Scientist: How can a small helical binder grip a sheet where greasy side chains lie among charged ones? That is the problem posed by this site on the F-box/FBD/LRR-repeat protein At5g56420-like, from Hologalegina.

The target sequence is MMMHSHVPVRIFCNAEFLRVDEFWDVDIPTFPNLIHMELSLRSNDQWKSVFDILNHCPQLQTFVIENVFWSTDTGSGIWPDTHVVVPECFSSQLRKCVFIDFTGRECEMRFVKFVMQNSTLLRTMAIFSKPDLIHEETHEMLKELASCPRSSAACELLFM

The starting 90-residue minibinder is NRPRSEAEKLFAALPKLIYRYQLLKEYFENAKAKGGDGLAELEEELDAMAKEIMEVADQLRDALAKDGGDDSDEDAAEYARLLETIKKII

Computed backbone of the complex, before any changes:
Amino acid sequence: MMMHSHVPVRIFCNAEFLRVDEFWDVDIPTFPNLIHMELSLRSNDQWKSVFDILNHCPQLQTFVIENVFWSTDTGSGIWPDTHVVVPECFSSQLRKCVFIDFTGRECEMRFVKFVMQNSTLLRTMAIFSKPDLIHEETHEMLKELASCPRSSAACELLFM
Amino acid sequence: NRPRSEAEKLFAALPKLIYRYQLLKEYFENAKAKGGDGLAELEEELDAMAKEIMEVADQLRDALAKDGGDDSDEDAAEYARLLETIKKII
């Protein structure tokens, strides 16, 4: 039984800026003029929804994704099909991708690598690790990310 | 491997808050220059983020004052760099 009544996605701004605190697997409209999007990732099983939204933002230039996991999610995540379609914005407009409270879990690592490998105009991949990770964990994550091929020669990796 | 101290957690948290603020501020100033709409809500969010940044910076100062160890010169230097950044952007 669904106990929770979720309010619609919180849309914070105009046609060019969107912050989504919670999103659903519903019919996603196209955001033809959106250039800045911020998503809160509340579960490891939302990766299909992340790609669905990105596929509806053809002019996106800045994408911010933040882990807001509350202690109920312990899995490595559920990646969509083995043949994820590369969002149009990755090749046309995307310049900055920011991952906040990065944990290095399998799907998070796959996502960041996927963005770097497919975003031809990307200038910055900025990753802020979750504060409670230990140095050994963050060192191994940085080593793996630094070795990832980048489709953009201008791409700078910022890892903190 | 020990758990992070309060100061270490705050040193990790503060740069991400600053970076998020800078991203939103850059967007806000560009949109304002173009005469966009929805700016009041963005400005309200920027004010809230600035307040949080200042609160976390105060917490870090207090945490560093309690810890006073062999690393205190390096921590004080890093804190000063963060404060300088905050002053430039807020």
């Amino acid at each position: 039984m669904m106990m929770h009544s979720h309010v619609p996605v919180r849309i914070f701004c105009n046609a060019e800026f969107l912050r989504v605190d919670e999103f659903w697997d519903v019919d996603i409209p196209t955001f033809p003029n959106l250039i800045h999007m911020e998503l809160s990732l509340r579960s490891n099983d939302q990766w299909k929804s992340v790609f669905d939204i990105l596929n509806h933002c053809p002019q996106l230039q800045t994408f911010v994704i933040e882990n807001v996991f509350w202690s109920t999610d312990t899995g490595s995540g559920i990646w969509p099909d083995t043949h994820v379609v590369v969002p149009e914005c990755f090749s046309s407009q995307l310049r900055k991708c920011v991952f906040i409270d990065f944990t290095g879990r399998e799907c998070e690592m796959r996502f960041v690598k996927f963005v770097m490998q497919n975003s031809t105009l990307l200038r910055t991949m900025a990753i802020f690790s979750k504060p409670d990770l230990i140095h050994e964990e963050t060192h191994e994550m940085l080593k793996e990310l630094a070795s990832c091929p980048r489709s953009s020669a201008a791409c700078e990796l910022l890892f903190m | 491997n020990r758990p992070r101290s309060e100061a270490e957690k705050l040193f990790a948290a503060l740069p991400k808050l600053i970076y998020r603020y800078q991203l939103l501020k850059e967007y806000f100033e560009n949109a304002k220059a173009k005469g966009g709409d929805g700016l009041a809500e963005l400005e309200e969010e920027l004010d809230a983020m600035a307040k949080e940044i200042m609160e976390v910076a105060d917490q870090l100062r207090d945490a560093l004052a309690k810890d006073g160890g062999d690393d205190s010169d390096e921590d004080a230097a890093e804190y000063a760099r963060l404060l300088e950044t905050i002053k430039k952007i807020i």

Colleague: It has to cover the nonpolar patches without stranding the charges. All structures and binding changes here are computed predictions, not measurements.

Scientist: The first round is Y27W. The binder's Tyr27, in its first helix, hydrogen-bonds to target Asn14 and lies against Glu16, Phe17 and Ile35. Could this cost the binder some grip?

Colleague: No, the predicted grip tightens, so Trp27 stays. It gives up the hydrogen bond but also reaches target Cys13 and His36, and its broader ring probably covers more surface.

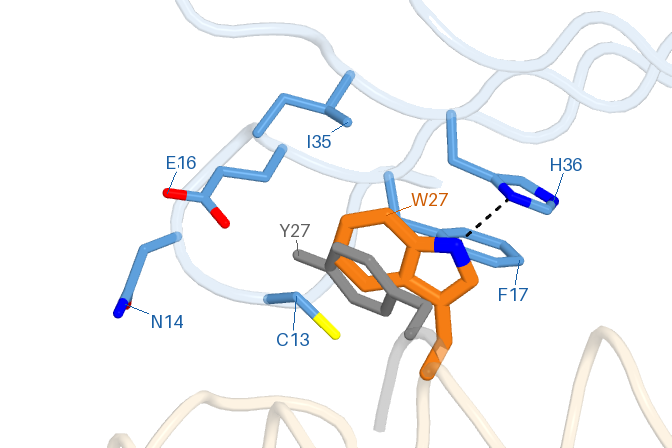
Y27W beside Asn14, Phe17 and His36, with the old side chain gray, the new one orange and target residues blue. The close-ups each come from a single predicted structure, whose polar contacts are dashed; the description keeps to bonds found in a majority of the models.

Scientist: Next come N1S and K16A. Binder Asn1 touches target Ile134, while Lys16 meets Ile100 and Phe128 and pairs with Asp101. True or false: these mutations boost affinity.

Colleague: True, predicted affinity rises, and both carry forward. Ser1 touches target Glu136, and Ala16 keeps only Phe128. A small residue may fit well enough to outweigh the lost salt bridge, though either mutation could be responsible.

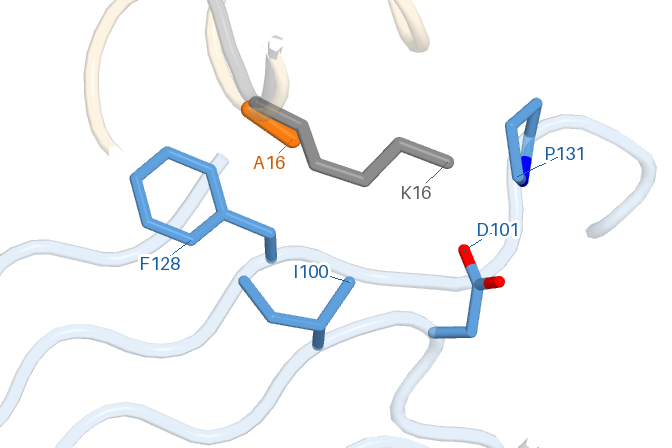
K16A near target Ile100, Asp101 and Phe128.

Scientist: Should I expect R4K, M49R and S72A to boost binding? Binder Arg4 hydrogen-bonds to the backbone of target Pro131 and Leu133; Met49 and Ser72 have no steady contact.

Colleague: Yes, a boost is predicted, and all three are kept. Lys4 preserves those bonds, Ala72 stays uninvolved, and Arg49, in the second helix, forms a salt bridge with target Glu38. That pairing may help, but it isn't tested alone.

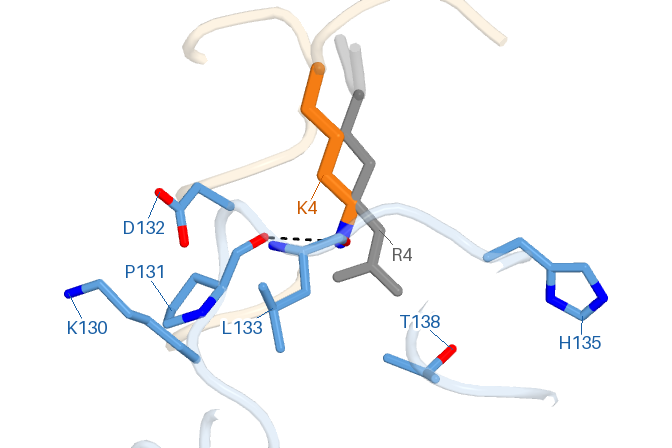
R4K beside target Pro131, Asp132 and Leu133.

Scientist: Binder Pro15 rests on target Phe128 and Met160. Does P15S strengthen binding?

Colleague: No, modelled binding weakens, so proline stays. Serine only grazes those residues, and its hydroxyl is probably a poor substitute for a nonpolar ring there.

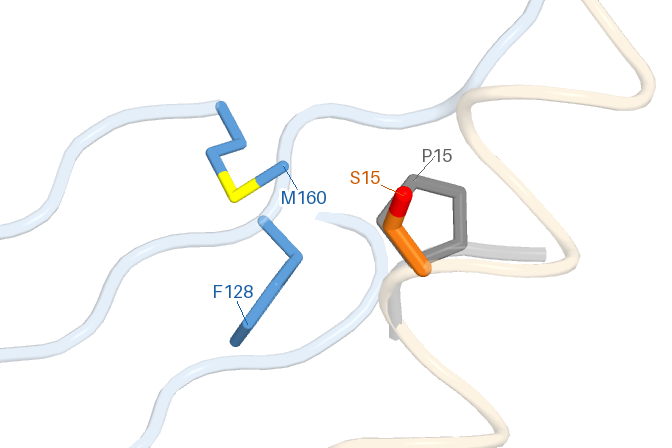
P15S facing target Phe128 and Met160.

Scientist: How would you describe the impact of K4D, A12P and R20M? Binder Lys4 bonds to the target's loop backbone, Ala12 touches Pro131, and Arg20 pairs with Glu66 and contacts Ile100, close to the like-charged Arg19.

Colleague: Negative, the predictions say, so none is kept. Asp4 loses the loop, and Met20 touches target Val64 and Ile100 but cannot form a salt bridge. Pro12 still meets Pro131 but may strain its helix. Any of these could contribute.

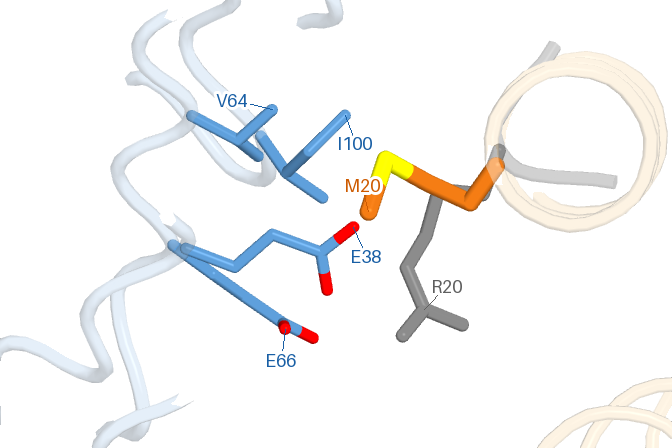
R20M among target Val64, Glu66 and Ile100.

Scientist: Now P15S comes with V56T. Binder Pro15 sits on target Phe128 and Met160; Val56 has no lasting contact. Does this variant hold on more tightly?

Colleague: Seemingly not; its computed grip loosens, and it is dropped. Thr56 stays off the target, while Ser15 again makes scant contact, the likelier cause.

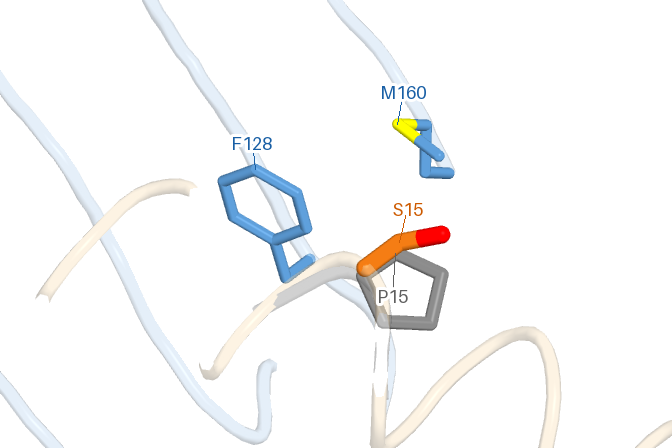
P15S with target Phe128 and Met160.

Scientist: Could P15S with L64V cost some grip? They replace that same proline and a second-helix leucine that doesn't engage the target.

Colleague: Yes, the predicted grip loosens, and the best design so far stands. Val64 in the binder makes no steady contact, and Ser15 again leaves the nonpolar patch thinly covered.

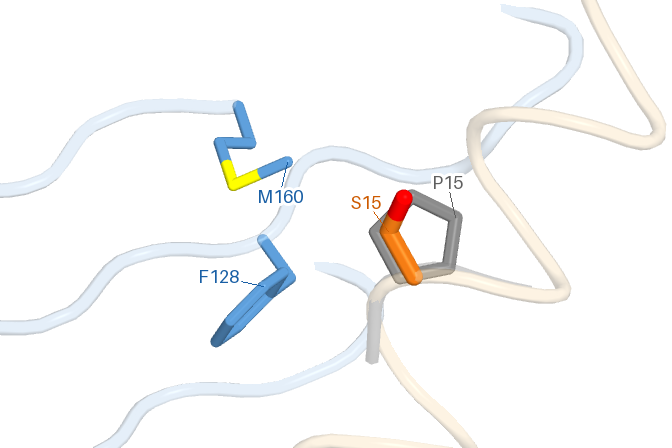
P15S opposite target Phe128 and Met160.

Scientist: True or false: F11L, Y19V and W27Y boost affinity. Binder Phe11 has no steady partner, Tyr19 covers target Val98, Ala126 and Phe128, and Trp27 meets Cys13, Glu16, Phe17 and His36.

Colleague: False; predicted affinity stays about level, so nothing changes. Leu11 stays clear, Val19 retains only Phe128, and Tyr27 touches Phe17 and hydrogen-bonds to Glu16. A new salt bridge from binder Glu26 to target Lys96 may offset the lost packing.

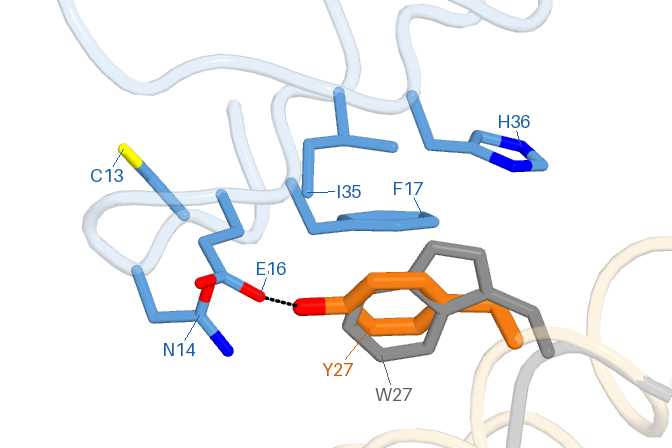
W27Y near target Glu16, Phe17 and His36.

Scientist: Should I expect a boost from A16T, D37Q and R49K? Binder Ala16 touches target Phe128, the loop residue Asp37 bonds to Asn14's backbone, and Arg49 pairs with Glu38.

Colleague: No, expect a steep decline in predicted binding; all are discarded. Lys49 loses the salt bridge, Gln37 bonds backbone to backbone with target Cys13 instead, and Thr16 adds contact with Ile100, perhaps crowding it. Their effects can't be separated.

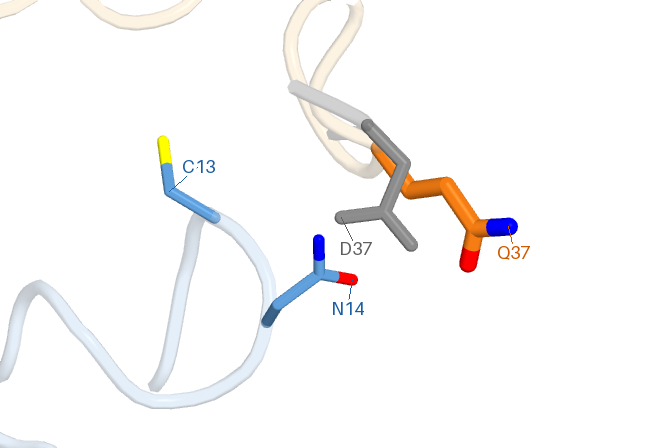
D37Q beside target Cys13 and Asn14.

Scientist: Binder Ala12 touches target Pro131, and Glu41 lies against Phe12. Do A12V and E41Q strengthen binding?

Colleague: No, computed binding stays about the same, and neither is adopted. Both keep their partners. Glutamine has much the shape of glutamate, and packing on a ring probably needs no charge.

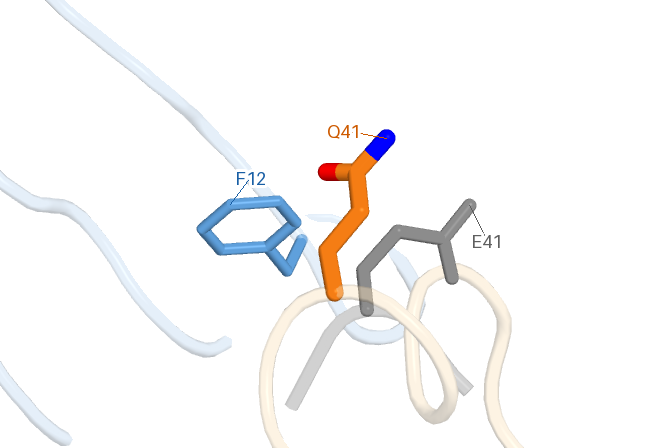
E41Q against target Phe12.

Scientist: What impact do A16L and L42M have? Binder Ala16 contacts target Phe128, and Leu42 contacts Phe17.

Colleague: Strongly negative in the predictions, so both go. Leu16 adds target Ile100 and Met42 adds Phe12, yet the binder loses several contacts with the loop around Pro131. Extra bulk may be shifting the first helix.

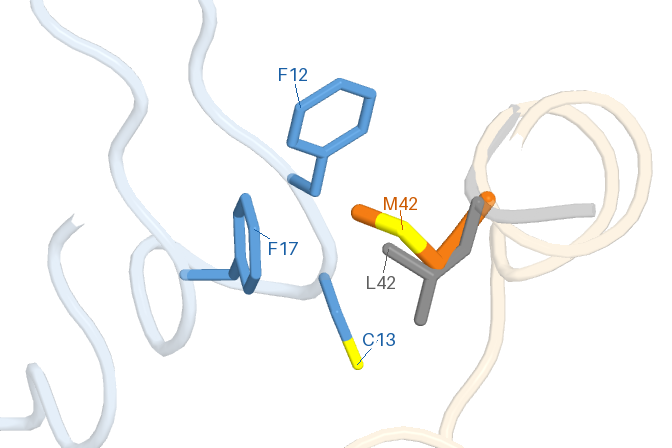
L42M near target Phe12 and Phe17.

Scientist: Take A16V, L23Y and E26Q. Binder Ala16 meets target Phe128, Leu23 meets His36 and Lys96, and Glu26 currently has no steady partner. Does this variant hold more tightly?

Colleague: Seemingly not; it is predicted to fare far worse and is set aside. Its placement is too uncertain to describe contacts. Crowding is plausible, since every round that enlarges Ala16 goes badly, though always with other mutations present.

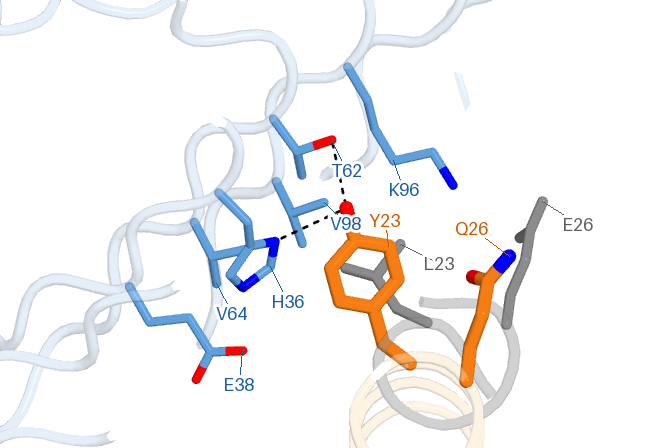
L23Y and E26Q near target His36, Val64 and Lys96.

Scientist: Binder Lys9 touches target Asp132, and Glu45 pairs with Arg10. Could K9N and E45L cost some grip?

Colleague: No, the modelled grip stays much as before, and neither is carried forward. Asn9 still touches Asp132, while Leu45 merely brushes target Phe12. The lost salt bridge may be dispensable, or offset by one from binder Lys34 to target Glu16.

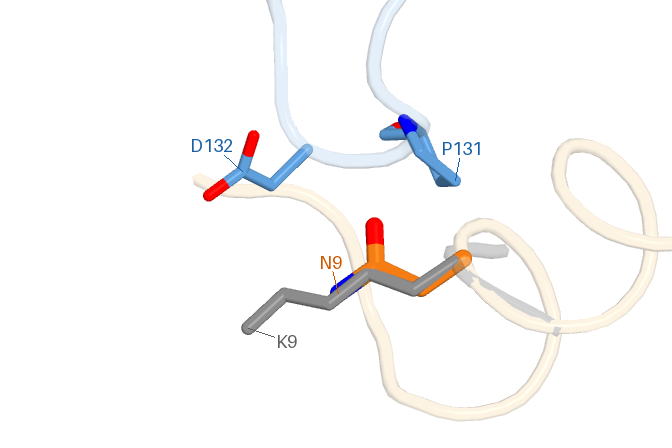
K9N beside target Pro131 and Asp132.

Scientist: True or false: L23V with W27Y boosts affinity. Binder Leu23 lies on target His36 and Lys96, and Trp27 on Cys13, Glu16, Phe17 and His36.

Colleague: True, predicted affinity goes up, and both are kept. Val23 lightly touches target His36, Thr62, Val64, Lys96 and Val98, while Tyr27 covers Glu16, Phe17, Ile35 and His36. Binder Glu26 and Lys34 pair with target Lys96 and Glu16. Tryptophan beat tyrosine earlier, so the preferred ring may depend on its neighbours; smaller residues together might let the helix settle.

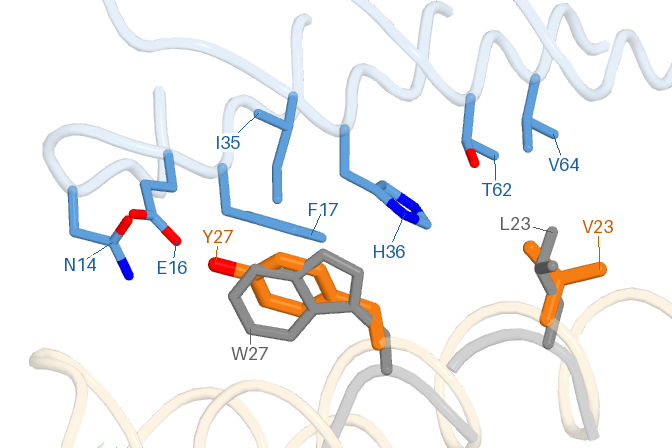
W27Y and L23V among target Phe17, Ile35, His36 and Val64.

Scientist: Should I expect P15S with G36P to boost binding? Binder Pro15 still rests on target Phe128 and Met160, and Gly36, in a loop, has no steady contact.

Colleague: No, expect little change in predicted binding, so neither stays. Ser15 again skims the patch, and Pro36 has no steady partner. The contacts don't explain why serine is tolerated this time.

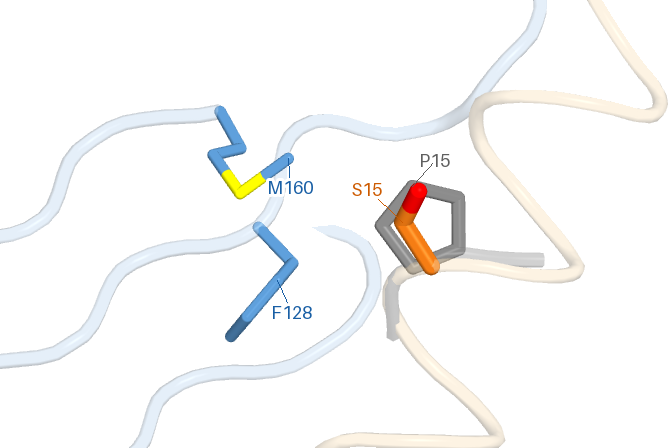
P15S next to target Phe128 and Met160.

Scientist: Do F11L, A12I and Y19V strengthen binding? Binder Phe11 has no steady contact, Ala12 touches target Pro131, and Tyr19 spans Val98, Ala126, Phe128 and Leu158.

Colleague: No, modelled binding is about the same, and they are left out. Leu11 grazes target Met160, Ile12 keeps Pro131, and Val19 keeps Val98 and Phe128. The large ring seems replaceable, at least in this company.

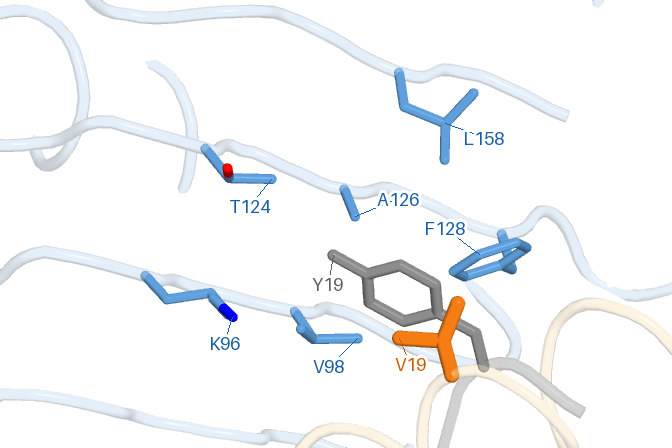
Y19V over target Val98, Ala126, Phe128 and Leu158.

Scientist: Which design is best overall?

Colleague: The one from the L23V and W27Y round, which has a confidently modelled interface and is predicted to bind far better than the start. It carries N1S, R4K, K16A, L23V, M49R and S72A, with Tyr27 restored.

Its sequence is SRPKSEAEKLFAALPALIYRYQVLKEYFENAKAKGGDGLAELEEELDARAKEIMEVADQLRDALAKDGGDDADEDAAEYARLLETIKKII

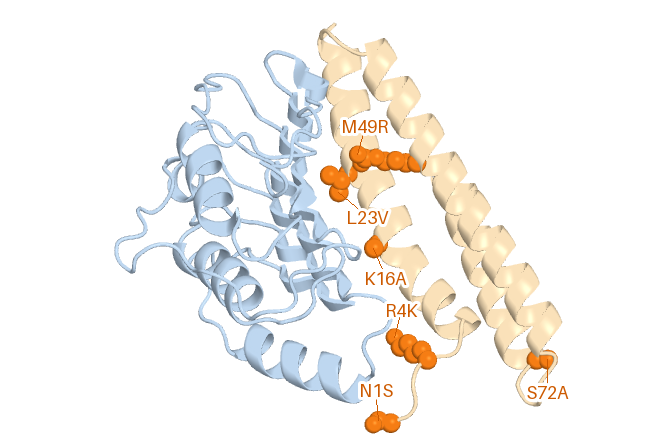
The final complex, with the target pale blue, the binder pale orange and side chains that differ from the start as orange spheres.

Scientist: So what does this target want from a binder?

Colleague: The predictions favor a first helix that fits the sheet without excess bulk. That means Pro15 on target Phe128 and Met160, a small Ala16 beside it, a nonpolar contact at 19, and a compact Val23 alongside an aromatic ring at 27. Binder Leu24 and Leu42 help cover target Phe17.

Around that core, they favor complementary polar groups: binder Arg20, Glu26, Lys34 and Arg49 opposite target Glu66, Lys96, Glu16 and Glu38, with Lys4 and Asp37 hydrogen-bonding near either end. Binder positions 9, 41 and 45 look tolerant, and 12 accepts larger aliphatic residues.

They argue against serine at 15, which usually hurts and never brings a gain. Enlarging Ala16 or giving up the arginines' salt bridges also looks costly, though that evidence comes only from combined mutations.